# Varying a nanobody against a Halolamina NAD kinase

Our target was a putative inorganic polyphosphate/ATP-NAD kinase from Halolamina.

Target sequence: MTQSTPISRVSLRGADADLAPLSLDDDDPDAVVAVGADAVEAAALADADRPILAVDADDGRHGTTRDRLADAAAALAAGSYRRVSHPVIGVAVEGERVGRAVFDATLMTSEPARISEYALVATAERLFDVRADGVVVSTPLGSAGYGRAAGGPIVAPGGGLSVVPVAPFSTRASPWVVPGPLSLQVERDEGAVSLFLDGEQRRQLGPAEPVEISVVDEFTCLRPLVAGSPELEKH

Starting nanobody, numbered sequentially along the chain: QLQLVESGGGLVQAGGSMRLSCAASGSINRSLMGWHRQAPGKQRELVAAIFLVKGEYDDSVKGRFTISRDNTKNTVYLQMNSLKVEDTAVYYCARLNYQTYPVDYWGQGTQVTVSS

In silico complex, binder last:
Amino acid sequence: MTQSTPISRVSLRGADADLAPLSLDDDDPDAVVAVGADAVEAAALADADRPILAVDADDGRHGTTRDRLADAAAALAAGSYRRVSHPVIGVAVEGERVGRAVFDATLMTSEPARISEYALVATAERLFDVRADGVVVSTPLGSAGYGRAAGGPIVAPGGGLSVVPVAPFSTRASPWVVPGPLSLQVERDEGAVSLFLDGEQRRQLGPAEPVEISVVDEFTCLRPLVAGSPELEKH
Amino acid sequence: QLQLVESGGGLVQAGGSMRLSCAASGSINRSLMGWHRQAPGKQRELVAAIFLVKGEYDDSVKGRFTISRDNTKNTVYLQMNSLKVEDTAVYYCARLNYQTYPVDYWGQGTQVTVSS
């Protein structure tokens, strides 16, 4: 059985935590311990490409929870962990880069009681055309967030990007999982449609402005392997 | 475990206004949040929910109630205008699952009483 290189030095983002037996080192850490989704986003998008232990970013599915952090830290120090690659998606509107996201990109009609028509195109095929409040595109890391809240699946790492209509109007459209790249287009809008990256509004969209989403980078999450614990899919 | 604490309830005359707040013990970013209410002798019902910036409302409160959120304060608000006696209820903040409607976490509730 091959063990991973032990982790000894870490930086900490998002909250204070007891990381024994790991040592804090903000100058040259082996990994980043990121507490909360915002800390994970910041660490994943940072110029330094360090692996990340995600803490409380979801229910511990891709890392750990605060309640289990002591066991997770011990596992990292013992080299008892897996490295898991997660995508970073890039989003462009009419070929102009808007930004990057590690969890999700969302198109949403922002006015009350207004809906718009959204088309999904992937692999040069129109996969759906739906009237809805919006559409959420999620990475595996983000699939437990807005996408799940809108009724989409949890996506395992390497499973692709989920695309989930939010409150579709008169006809339920099925969520899709696609590898990317993909394009979303607002074909008819009744009100302003905004683009959100990781929950933050980035841009209002005009009619017929295609939104192009692709995997543009990757980062590594550390998944601790705690002795005697069940695997990730405990339920 | 996320804890939700409501405040702002009390007694108000019909036609009046009131704002409820819900403070969360952790991040509510990327969560579907909502308000439910339970009138005496009735079942708890969803009143409003917010997904990103878009609020959705029960027909009985449309145009009178507004849900909003401040993710930097981990707080959800319910602005209630043109209150009616029928709005009298205990109001609960909740984190929701949109497709299955189960509530993941409930607040303790705050009483709103609308007098004629």

The structures and binding effects you will meet here were all computed, and only experiments could confirm them.

## Round 1

We began with Arg30 to Tyr, in the binder's CDR1 loop. The arginine lay against the target's Phe103, Tyr146 and Asp198, and hydrogen-bonded to the Asp198 backbone.

The variant was predicted to bind less avidly than the starting design, which remained the running best. It could not be placed reliably on the target, so we had no contacts to explain why.

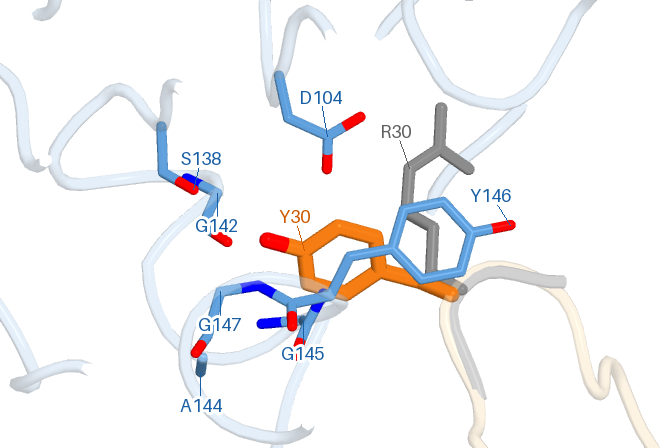
Arg30 to Tyr laid onto the starting pose, with the old side chain gray, the new one orange, and target residues including Asp104 and Tyr146 blue. Throughout, dashed lines are the polar contacts of just the one model drawn; the description keeps to bonds found in a majority of the models.

## Round 2

Next door came Asn29 to Lys. The asparagine only grazed the target's Tyr146.

The predicted interface was far better, and this became the running best. Lys29 formed salt bridges with the target's Asp38, Glu41 and Glu200, while its backbone hydrogen-bonded to Tyr146. A long, positively charged side chain probably suited that acidic cluster, although the whole pose shifted and other contacts changed too.

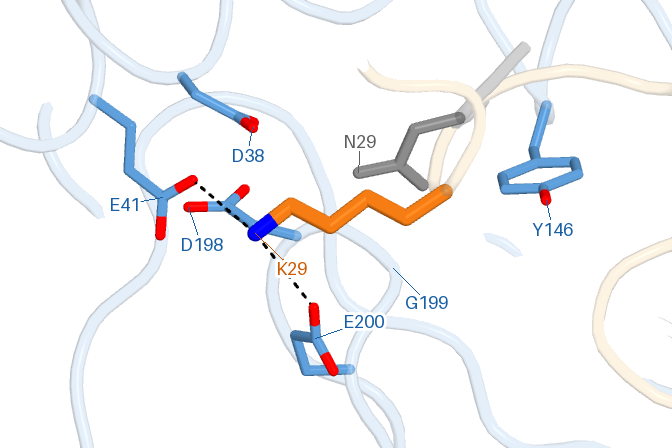
Asn29 to Lys, with target Asp38, Glu41, Tyr146 and Glu200.

## Round 3

This round paired Ser27 to Phe with Phe51 to Tyr. The serine hydrogen-bonded to the target's Asp38. The phenylalanine, in CDR2, nestled among the target's Met108, Val136, Tyr146, Ala149, Ala150 and Val166.

The model said the pair greatly weakened the interface, and it was dropped. Phe27 rested on the target's Gly36 and Asp38 without the hydrogen bond, and Tyr51 touched only Tyr146. A hydroxyl may have fitted that largely hydrophobic pocket poorly, but either mutation could have contributed.

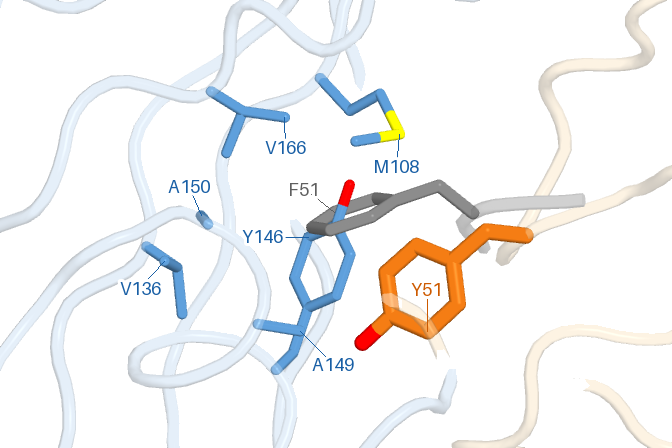
Phe51 to Tyr, with target Met108, Val136, Tyr146 and Val166.

## Round 4

Now take Phe51 to Leu together with Val53 to Leu. Phe51 filled the pocket we just met, and Val53 touched the target's Ser110 and Phe196.

This was predicted to be a much worse binder, so the running best stood. Leu53 retained the target's Phe196, but Leu51 reached only Tyr146. Being hydrophobic may not have been enough at position 51, though the two mutations could not be judged separately.

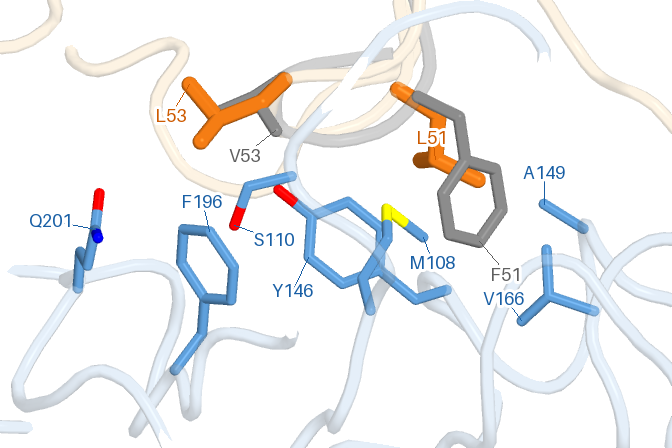
Phe51 to Leu and Val53 to Leu, with target Met108, Tyr146 and Phe196.

## Round 5

Next were Val53 to Thr and, in CDR3, Tyr98 to Asp. The valine met the target's Ser110 and Phe196, and the tyrosine leaned on its Arg148 and Ala149.

The variant was expected to bind more tightly, and both mutations were carried forward. Thr53 kept the target's Phe196, Asp98 kept its Ala149, and the binder's Asn97 gained a hydrogen bond to Arg148. A negative charge near that target arginine may have helped, but this round could not assign the credit.

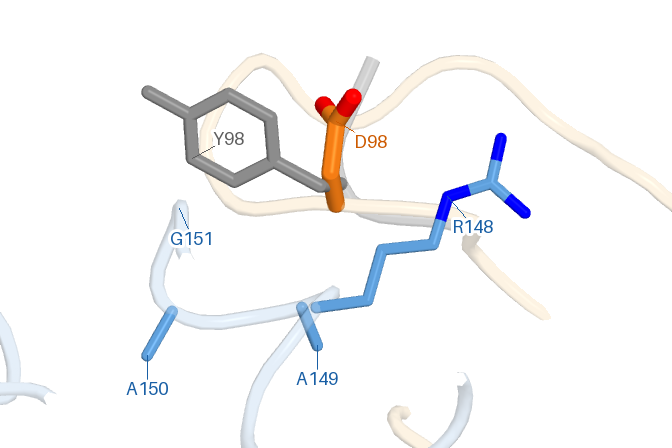
Tyr98 to Asp, with target Arg148 and Ala149.

## Round 6

Here Phe51 to Tyr was combined with Thr53 to Ile. The phenylalanine occupied its pocket, and the threonine sat against the target's Phe196.

This variant was predicted to bind less avidly than the running best, and was set aside. Ile53 added contact with the target's Ser110, but Tyr51 held only Met108 and Tyr146. Once again the hydroxyl was a suspect, and once again a second mutation clouded the case.

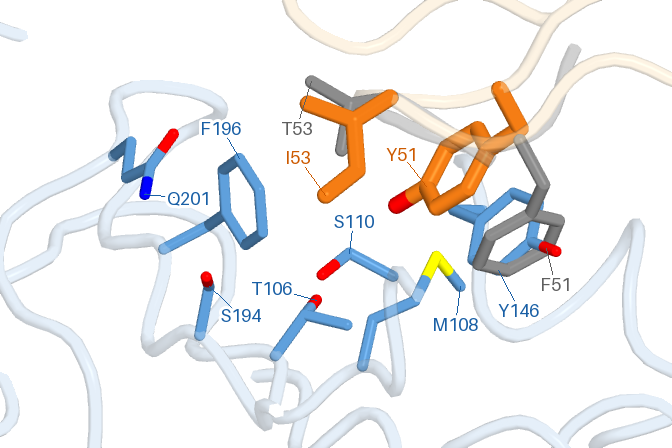
Phe51 to Tyr and Thr53 to Ile, with target Met108, Ser110, Tyr146 and Phe196.

## Round 7

Then came Ser27 to Ala. Recall that this serine hydrogen-bonded to the target's Asp38.

The computed interface was about equal to that of the running best, which stayed in place. Alanine lost the bond and scarcely reached Asp38. That bond was apparently worth little, perhaps because water could replace it.

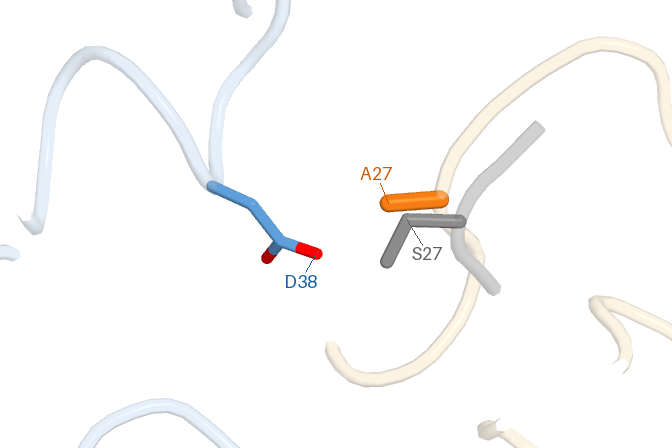
Ser27 to Ala, with target Asp38.

## Round 8

What about Phe51 to Ile, on its own? The ring lay among the target's Met108, Val136, Tyr146, Val166 and two alanines.

In the model this weakened the interface severely, so Phe51 stayed. Isoleucine reached only the target's Met108 and Tyr146, and the binder's Ser31 and Arg69 lost their hydrogen bonds to Tyr146. With no second mutation involved, we could infer that a smaller, branched side chain was a poor substitute for the flat ring.

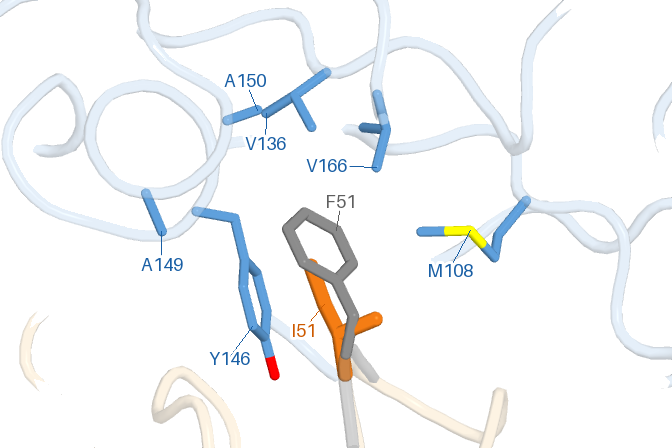
Phe51 to Ile, with target Met108, Val136, Tyr146 and Val166.

## Round 9

Arg30 to Tyr returned, on the updated running best. By now the arginine touched the target's Ala37, Phe103 and Asp198, and formed salt bridges with Asp38 and Glu41.

This was modelled as a neutral change, and it was not kept. Tyrosine preserved the packing and replaced both salt bridges with hydrogen bonds, plausibly an even trade. Notice the contrast with round 1: with Lys29 present and the pose shifted, the binder may have depended less on Arg30.

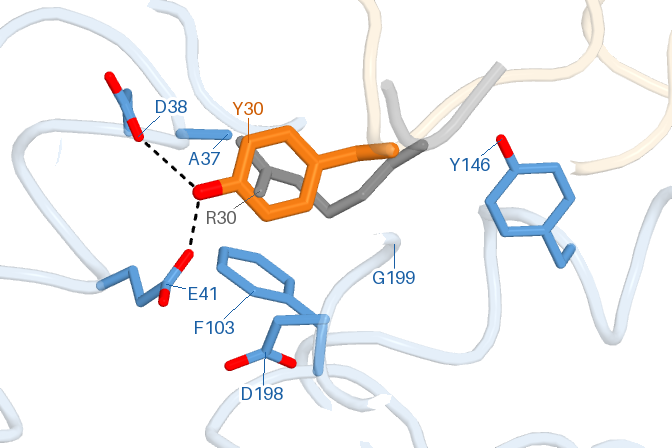
Arg30 to Tyr, with target Asp38, Glu41, Phe103 and Asp198.

## Round 10

Thr53 to Ile was then paired with Asp98 to Leu. The outgoing residues touched the target's Phe196 and Ala149, respectively.

Predicted binding was less tight, and neither mutation was retained. Both contacts survived and Ile53 picked up the target's Ser110, but the binder's Asn97 lost its hydrogen bond to target Arg148. That loss, also seen in round 6, may have mattered, as may the missing negative charge.

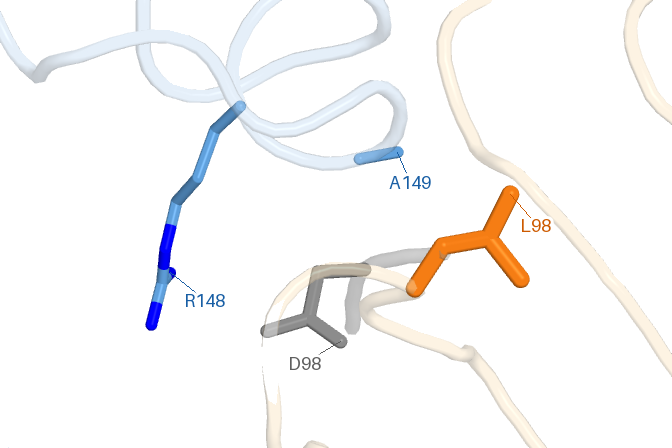
Asp98 to Leu, with target Arg148 and Ala149.

## Round 11

Further along CDR3, we had Gln99 to Ile. The glutamine shared a backbone-to-backbone hydrogen bond with the target's Ala149 and rested on Ala150.

The variant was expected to bind about as well as the running best, which went unchanged. Isoleucine merely brushed Ala149, suggesting that the glutamine's contacts had contributed little.

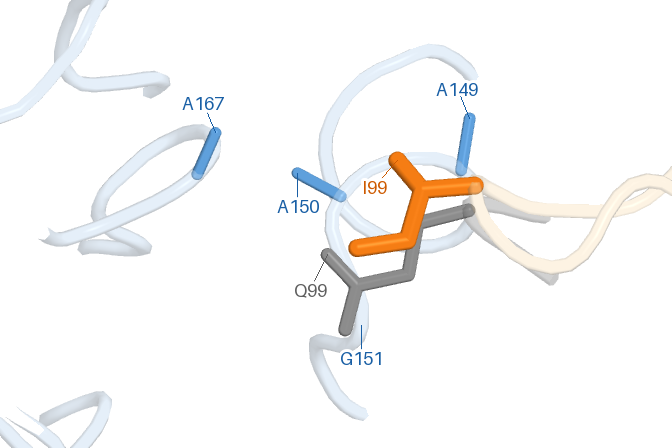
Gln99 to Ile, with target Ala149 and Ala150.

## Round 12

Now consider Lys29 to Trp. The lysine made salt bridges to the target's Asp38, Glu41 and Glu200, and a backbone hydrogen bond to Tyr146.

The modelled interface was far worse, so lysine stayed. Tryptophan kept the backbone bond and lay against the target's Asp198, but the salt bridges vanished, as did those from the binder's Arg30 to Asp38 and Glu41. Bulk, it seemed, could not replace charge here.

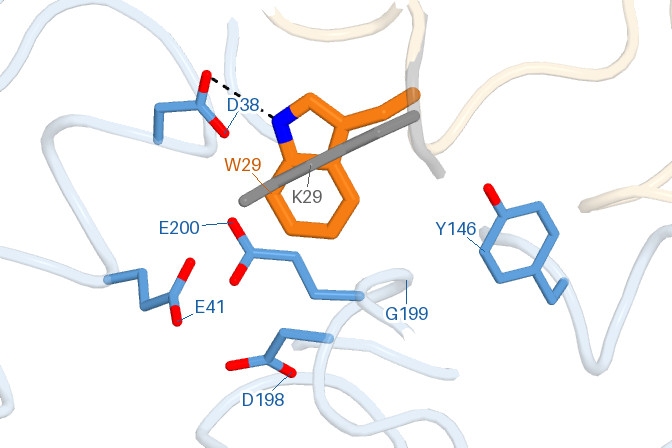
Lys29 to Trp, with target Asp38, Glu41, Asp198 and Glu200.

## Round 13

Back in CDR2, the mutation was Thr53 to Leu. The threonine's partner was the target's Phe196.

The model left the interface about as strong as before, and threonine was kept. Leucine touched that same ring, and the binder's Arg30 regained a hydrogen bond to the target's Asp198 backbone. Extra hydrophobic bulk here apparently offered little.

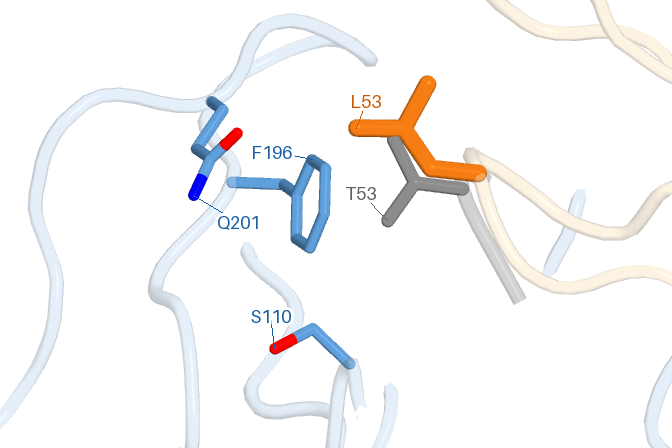
Thr53 to Leu, with target Ser110, Phe196 and Gln201.

## Round 14

Two CDR1 neighbours changed together, Arg30 to Leu and Ser31 to Trp. The arginine bridged to the target's Asp38 and Glu41 and touched Ala37, Phe103 and Asp198. The serine's backbone hydrogen-bonded to the target's Tyr146.

This was predicted to be a better binder, and it became the running best. Leu30 gave up the salt bridges but stayed against the target's Phe103 and Asp198. Trp31 kept the backbone bond and spread over the target's Asp58, Ala144 and Gly145. The added packing may have outweighed the lost charge pairs, though neither mutation was tried alone.

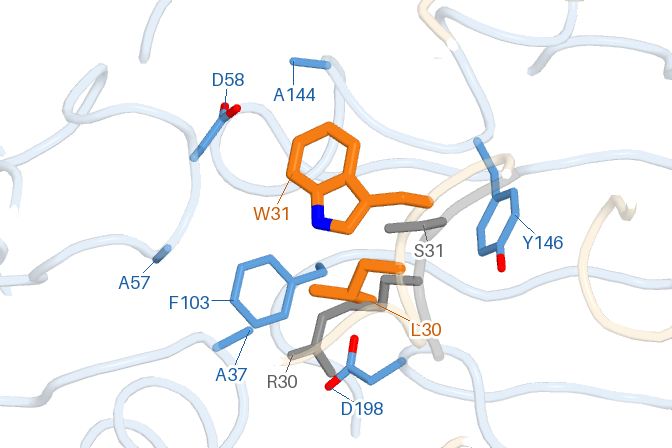
Arg30 to Leu and Ser31 to Trp, with target Asp58, Phe103, Ala144 and Asp198.

## Round 15

Asp98 to Tyr restored the starting residue at that position. The aspartate lay against the target's Ala149.

The variant was predicted to bind less tightly, so aspartate stayed. Tyrosine actually touched more of the target, covering Ala149, Ala150 and Gly151, so packing did not explain the result. Attraction between aspartate and the target's nearby Arg148 would fit this round as well as rounds 5 and 10, although no direct salt bridge appeared between them.

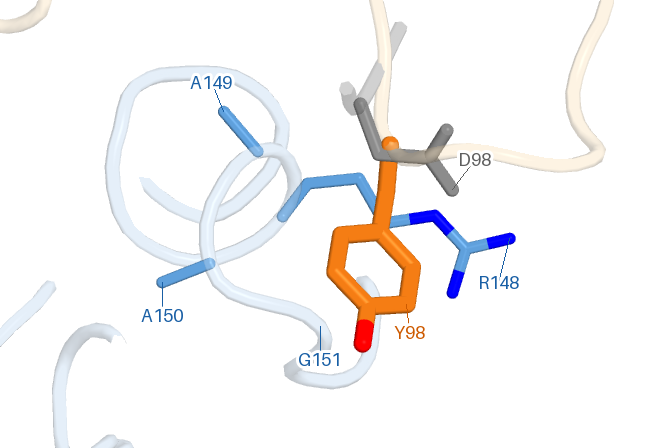
Asp98 to Tyr, with target Arg148, Ala149, Ala150 and Gly151.

## What the predictions favored

The overall best came from round 14, and its confidently modelled interface ranked far above that of the start. It carried Asn29 to Lys, Arg30 to Leu, Ser31 to Trp, Val53 to Thr and Tyr98 to Asp.

Final sequence: QLQLVESGGGLVQAGGSMRLSCAASGSIKLWLMGWHRQAPGKQRELVAAIFLTKGEYDDSVKGRFTISRDNTKNTVYLQMNSLKVEDTAVYYCARLNDQTYPVDYWGQGTQVTVSS

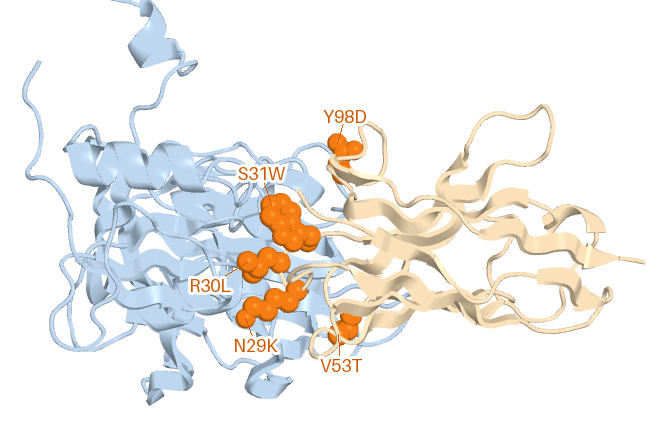
The final complex, with the target pale blue, the binder pale orange, and side chains that differ from the start as orange spheres.

So what should you take away? Above all, the predictions favored two anchors on the binder: a positive lysine at 29, facing the target's acidic cluster, and phenylalanine at 51, filling its hydrophobic pocket. Around them, the binder's Leu52, framework Arg69 and CDR1 backbone all engaged the target's Tyr146.

They also favored leucine at binder position 30 paired with a broad tryptophan at 31, and a small acidic residue at 98. Position 53 accepted threonine or leucine, while alanine at 27 and isoleucine at 99 made little difference. The changes to avoid, by these predictions, were trading the charge at 29 or 98 for bulk, and replacing Phe51 with an aliphatic side chain or, less certainly, with tyrosine.